The surface this binder covers is mostly helical, a stretch of leucines, isoleucines and aromatic rings interspersed with lysines and arginines. It belongs to RNA polymerase subunit sigma-70 from Bacteroidota, and the sequence used here may be just one domain of that protein.

Target sequence: MPNNKKSTCDERAFDEFFKSHSKLLRNYVYYKFGDLQQAEDIVQDAFIKLWHNCSKVPLDKAKSYVYTIATNLGISDTRHQKVRFKYKDYITQRKSDVNNESPEFIALEKEYMETLKNAIAELPERQREVFLLSRIDKKTYREIAELSNVSVKAIEKLMHKALVTLRKKIGNI

The starting design is a 78-residue minibinder: MDDEEFFQILILAALVEAAMKALKRKGKPEEYKKLEKSFNKFKANGYDEDDLKELIKEFSKVLKKVDIKTVFKVLLED

Every structure and outcome described here is a computed prediction, with no laboratory measurement behind it.

At the start, the binder's first helix lays Phe6 and Leu10 against target Tyr30, and Phe7 and Ile11 against target Lys117. Its fourth helix sets Phe72, Leu75 and Leu76 along a patch that includes target Tyr112, Leu116 and Phe131. Each candidate applies a few binder edits to the current lead, meaning the best design so far.

The first candidate pairs E5K with L12P, and the predicted effect on affinity is detrimental. Binder position 5 has no stable contact in either form. Binder Leu12 rests on target Phe105, whereas the proline meets target Met113. The binder shifts, and its Glu4 loses a salt bridge to target Lys117. Proline cannot donate the backbone hydrogen bond a helix needs, making it the likelier culprit.

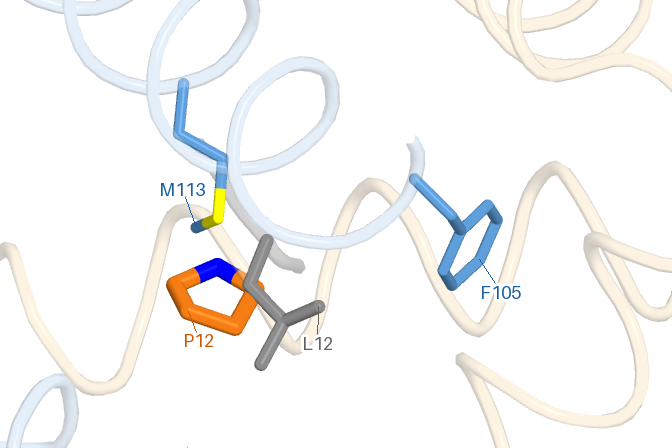
L12P is shown with the old side chain in gray, the new one in orange, and target Phe105 and Met113 in blue. Each close-up shows one of several predicted models, with close polar atoms joined by dashes; the text counts only contacts that most of the models share.

The combination of Q8Y, A14I and N45L seems to leave predicted affinity intact. Binder Tyr8 trades the glutamine's contact with target Lys117 for target Tyr87, Tyr90 and Met113, plus a hydrogen bond to target Glu109. Binder Ile14 settles against target Arg135 and Ile136, which alanine only grazed, while position 45 loses a faint contact. Losses elsewhere, including the binder's Glu4 salt bridge, may cancel the gains, and the edits are dropped.

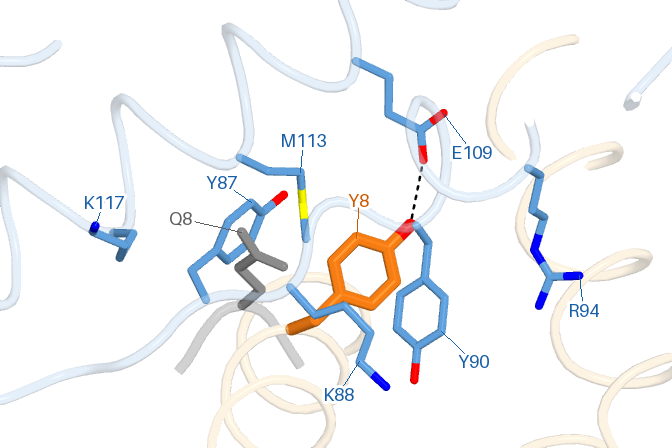
Q8Y is shown among target residues including Tyr87, Tyr90, Glu109, Met113 and Lys117.

Incorporating E5Y and L63M is not expected to alter affinity. Binder position 5 finds no lasting partner as tyrosine either, and position 63 gives up only a light touch on target Glu109. Neither side chain contributes much to this interface, which fits the tie. The starting design remains the current lead.

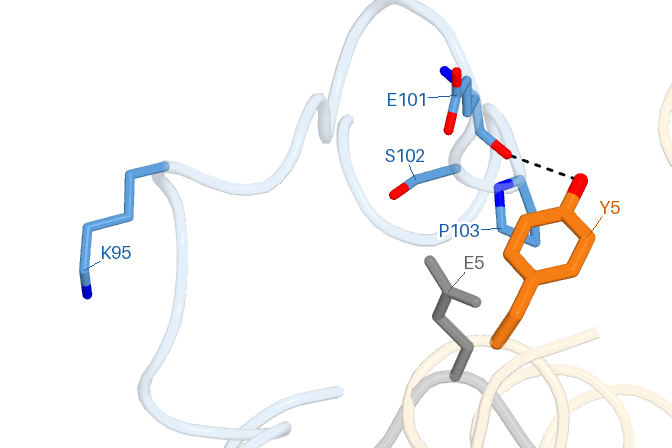
E5Y is shown with target Lys95, Glu101, Ser102 and Pro103.

D2N with A14K versus the current lead: predicted binding favors the lead by a wide margin. Binder position 2 skims target Leu36 before and after. Binder Lys14, however, puts a positive charge near target Lys138, where alanine was small and neutral. Repulsion plausibly explains why the binder moves, with its Phe7 leaving target Phe85 and Lys117 for other partners.

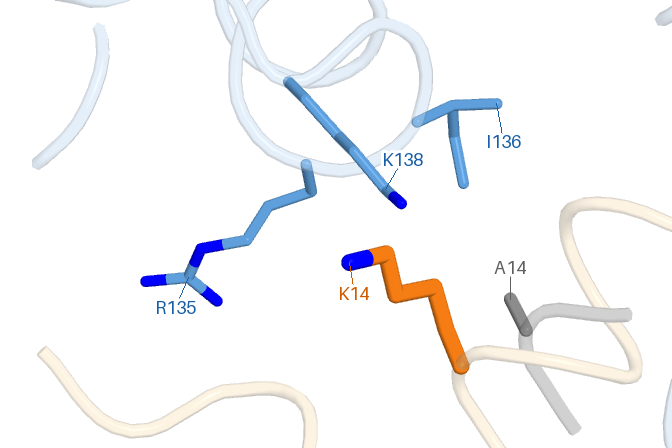
A14K is shown beside target Arg135, Ile136 and Lys138.

With L75F and D78E in place, modelled binding stays about level, so neither is kept. Binder Phe75 does what leucine did, lying against target Leu116, Phe131 and Arg135 and keeping the backbone hydrogen bond to that arginine. This site apparently has room for a larger hydrophobic group. The acid at binder position 78 makes only glancing contacts at either length.

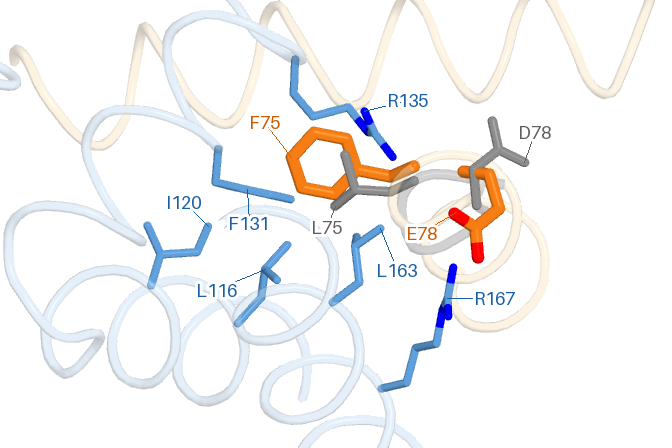
L75F and D78E are shown with target Leu116, Ile120, Phe131, Arg135, Leu163 and Arg167.

For F6D, K43Y and L63M together, the computed effect on affinity is detrimental. Binder Phe6 nestles among target Arg26, Tyr30 and Leu36, but aspartate holds none of them, and the pose changes. Binder Tyr43 just brushes target Ile136, and L63M has already appeared in a tie. Losing the ring's broad nonpolar face is therefore the most likely cause.

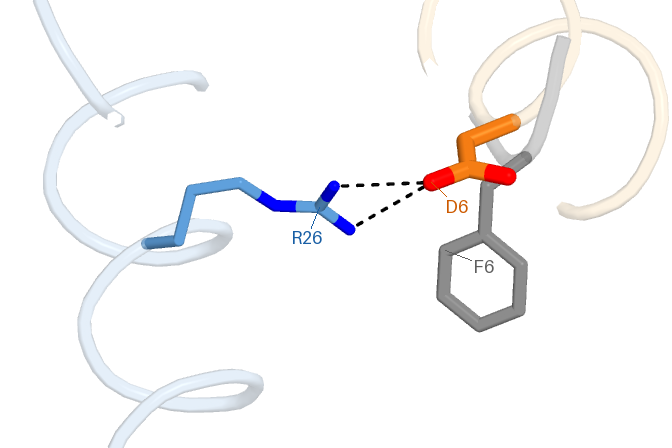
F6D is shown near target Arg26, with the old binder superimposed on the new pose.

The pair I11V and A13I seems to enhance predicted affinity. Binder Val11, though smaller than isoleucine, retains target Met113, Leu116 and Lys117. Binder Ile13 presses against target Ile136, which alanine hardly reached. That added hydrophobic contact could explain the gain, though the two edits are not tested separately and some packing on target Phe105 and Tyr112 is lost. Both carry forward into the new current lead.

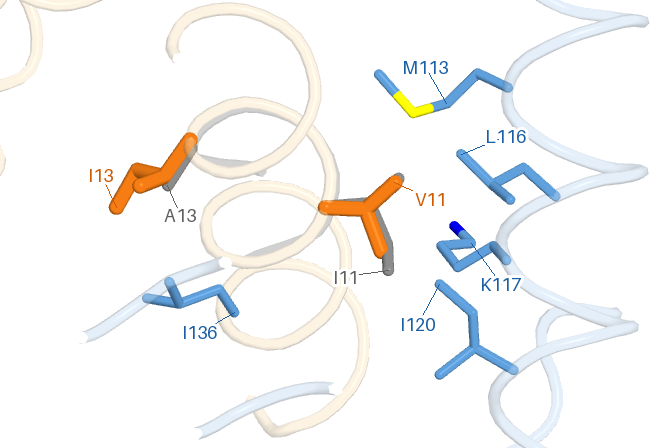
I11V and A13I are shown with target Met113, Leu116, Lys117, Ile120 and Ile136.

Incorporating F7E, A14W and Y47S is predicted to reduce affinity sharply. Binder Phe7 sits on target Lys117, Ile120 and Ala121. Glutamate forms a salt bridge with that lysine and hydrogen bonds to target Tyr30 and the Phe85 backbone, but abandons the two nonpolar partners. Binder Trp14 reaches target Leu116, Ile120, Phe131 and Arg135, while binder Leu75 loses its packing on the last two, suggesting that the tryptophan crowds it out. Binder position 47 sheds only marginal contacts. New interactions can evidently come at the expense of existing ones.

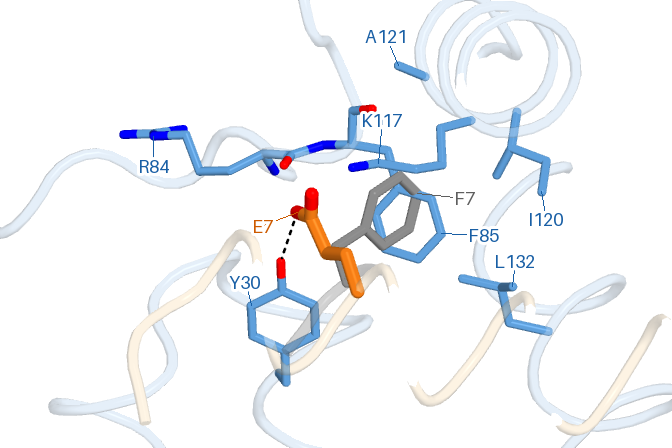
F7E is shown among target residues including Tyr30, Phe85, Lys117, Ile120 and Ala121.

L52M, S60T and K64R versus the current lead: a tie in predicted binding. Binder positions 52 and 64 have no consistent target contact before or after, and Thr60 lets go of the serine's contact with target Phe105. These conservative third-helix edits appear to matter little and are left behind.

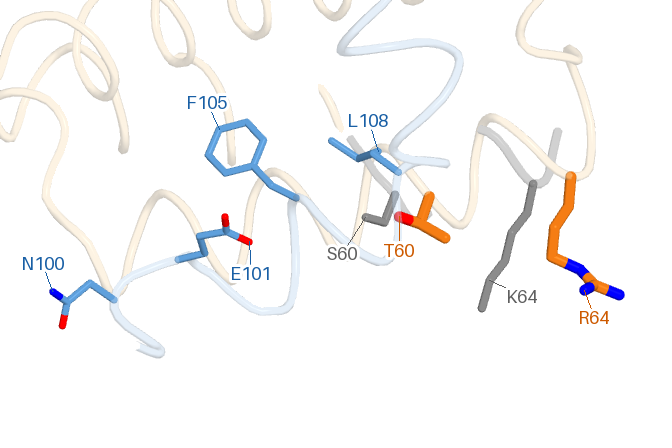
S60T and K64R are shown with target Asn100, Glu101, Phe105 and Leu108.

With Q8F, K53R and L76S in place, predicted binding falls steeply. The binder can no longer be placed reliably, so there are no new contacts to interpret. In the current lead, binder Gln8 is peripheral and Lys53 is off the interface, but Leu76 is tucked among target Phe131, Leu163, Leu166, Arg167 and Ile170. A small polar serine would probably leave that largely hydrophobic pocket unfilled.

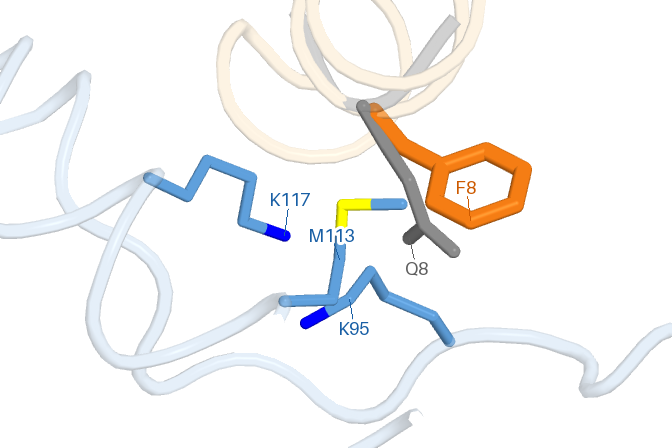
Q8F is shown with target Lys95, Met113 and Lys117, with the variant superimposed on the earlier design's pose.

The expected effect of E4D with F7I on affinity is detrimental. Binder Asp4 gains hydrogen bonds to the backbone of target Tyr87 and Lys88 and a salt bridge to target Lys117, where glutamate merely grazed target Tyr90. Binder Ile7 contacts target Phe85 and Lys117 but misses Ile120 and Ala121. The extra polar bonds apparently do not make up for the reach of the phenylalanine ring.

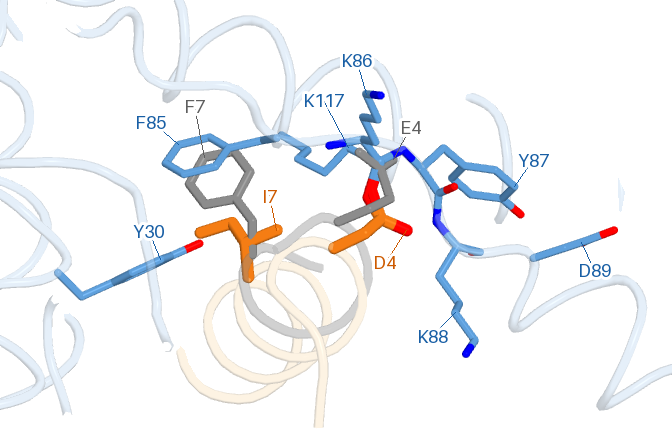
E4D and F7I are shown among target residues including Phe85, Tyr87, Lys88 and Lys117.

Together, D3N, M20I and F39L seem to enhance computed affinity. Binder Asp3 lies close to another negative charge, target Asp35. Neutral asparagine removes that pairing, preserves the hydrogen bond to the backbone of target Leu36 and adds a backbone hydrogen bond to target Tyr30. Elsewhere, the backbone of binder Ala44 gains one to target Lys23. Relief of repulsion is an appealing explanation, although binder positions 20 and 39, which have no regular target contact, could help through the fold. This candidate becomes the current lead.

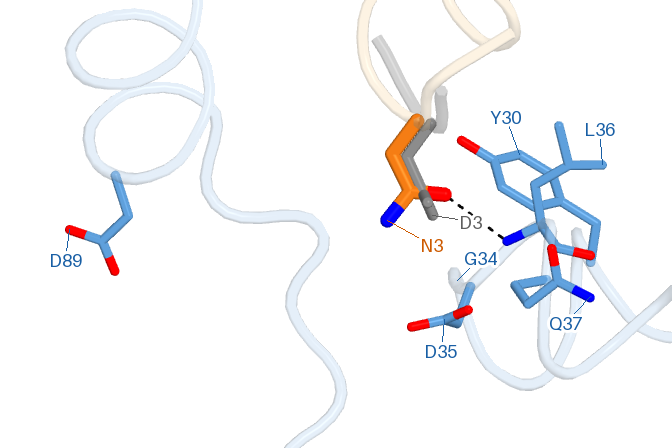
D3N is shown among target residues including Tyr30, Asp35 and Leu36.

Incorporating K26Q and P29N should not alter modelled affinity much. Neither binder position engages the target in either form, and the loss of binder Lys69's contact with target Ile173 appears to cost little. The current lead stands.

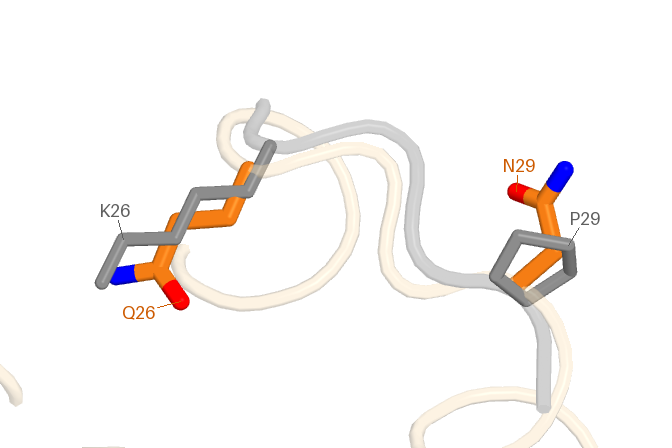
K26Q and P29N are shown with the old binder superimposed on the new pose and no target residue near enough to draw.

K43L, F72L and L75P versus the current lead: a large predicted binding advantage to the lead. Binder Leu43 cannot make the lysine's hydrogen bond to the backbone of target Ile136. Binder Phe72 spans target Tyr112, Leu116, Ile170 and Ile173, of which leucine keeps only the tyrosine, while adding a backbone bond to target Asn172. Binder Pro75 loses both the leucine's packing and its bond to target Arg135, and the pose shifts. Since phenylalanine is tolerated there, helix disruption by proline is a reasonable suspect, but all three edits may contribute.

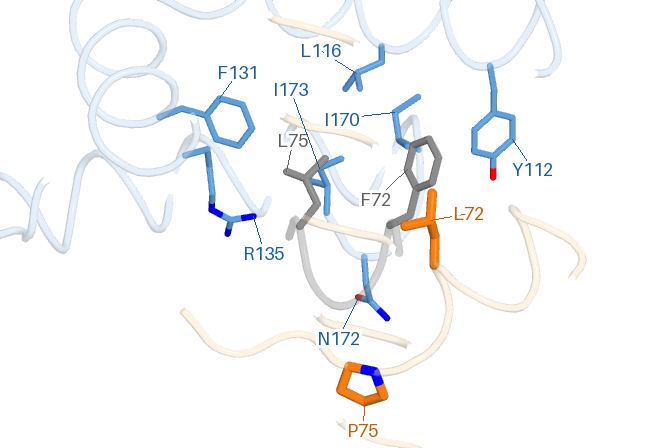
F72L and L75P are shown with target Tyr112, Leu116, Phe131, Arg135, Ile170, Asn172 and Ile173.

With F6Y, K53R and L76E in place, computed binding falls a long way. Binder Tyr6 keeps target Tyr30 and Leu36 and hydrogen-bonds to target Asn27. Binder Glu76 retains only target Leu163 from the leucine's pocket, and in the altered pose binder Arg53 meets the like charge of target Arg94. A polar group in that pocket again looks costly, though K53R accompanies both Leu76 replacements and cannot be cleared.

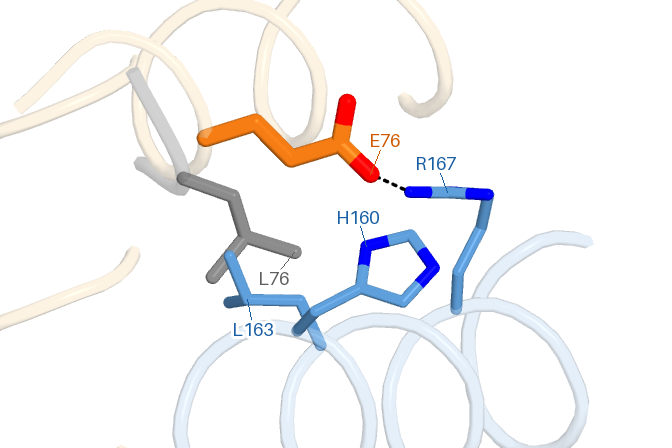
L76E is shown with target His160, Leu163 and Arg167, with the old binder superimposed on the new pose.

The best design overall carries D3N, I11V, A13I, M20I and F39L. It is predicted to bind better than the start, with a confidently modelled interface.

Final sequence: MDNEEFFQILVLIALVEAAIKALKRKGKPEEYKKLEKSLNKFKANGYDEDDLKELIKEFSKVLKKVDIKTVFKVLLED

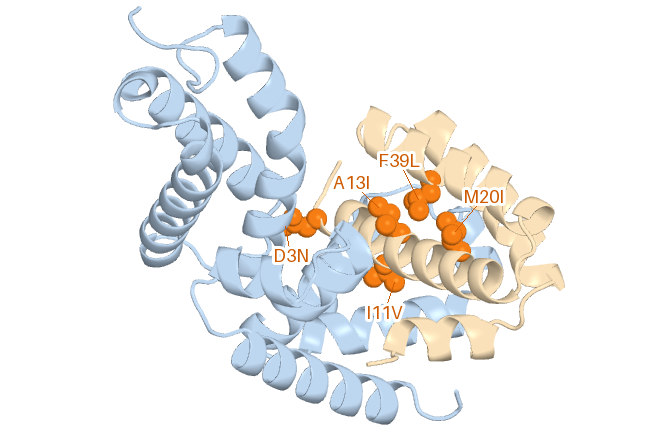
The final complex is shown with the target in pale blue, the binder in pale orange and the side chains that differ from the start as orange spheres.

For this target, the predictions favor a hydrophobic face built from two binder helices. On the first, they favor Phe6 against target Tyr30 and Leu36, Phe7 reaching target Ile120 and Ala121, and aliphatic side chains at positions 10 to 13. On the fourth, they favor Phe72, leucine or phenylalanine at 75, and Leu76 in the pocket by target Phe131 and Leu166. At the edge, a neutral hydrogen-bonding residue appears to suit binder position 3.

Because the edits come in groups, these assignments remain inferences. The predictions argue against proline in the contact helices, against lysine or tryptophan at binder position 14, where isoleucine is tolerated, and against like charges near target Asp35 or Lys138. Above all, they disfavor exchanging the large hydrophobic anchors for smaller or polar side chains, even when new hydrogen bonds appear in return.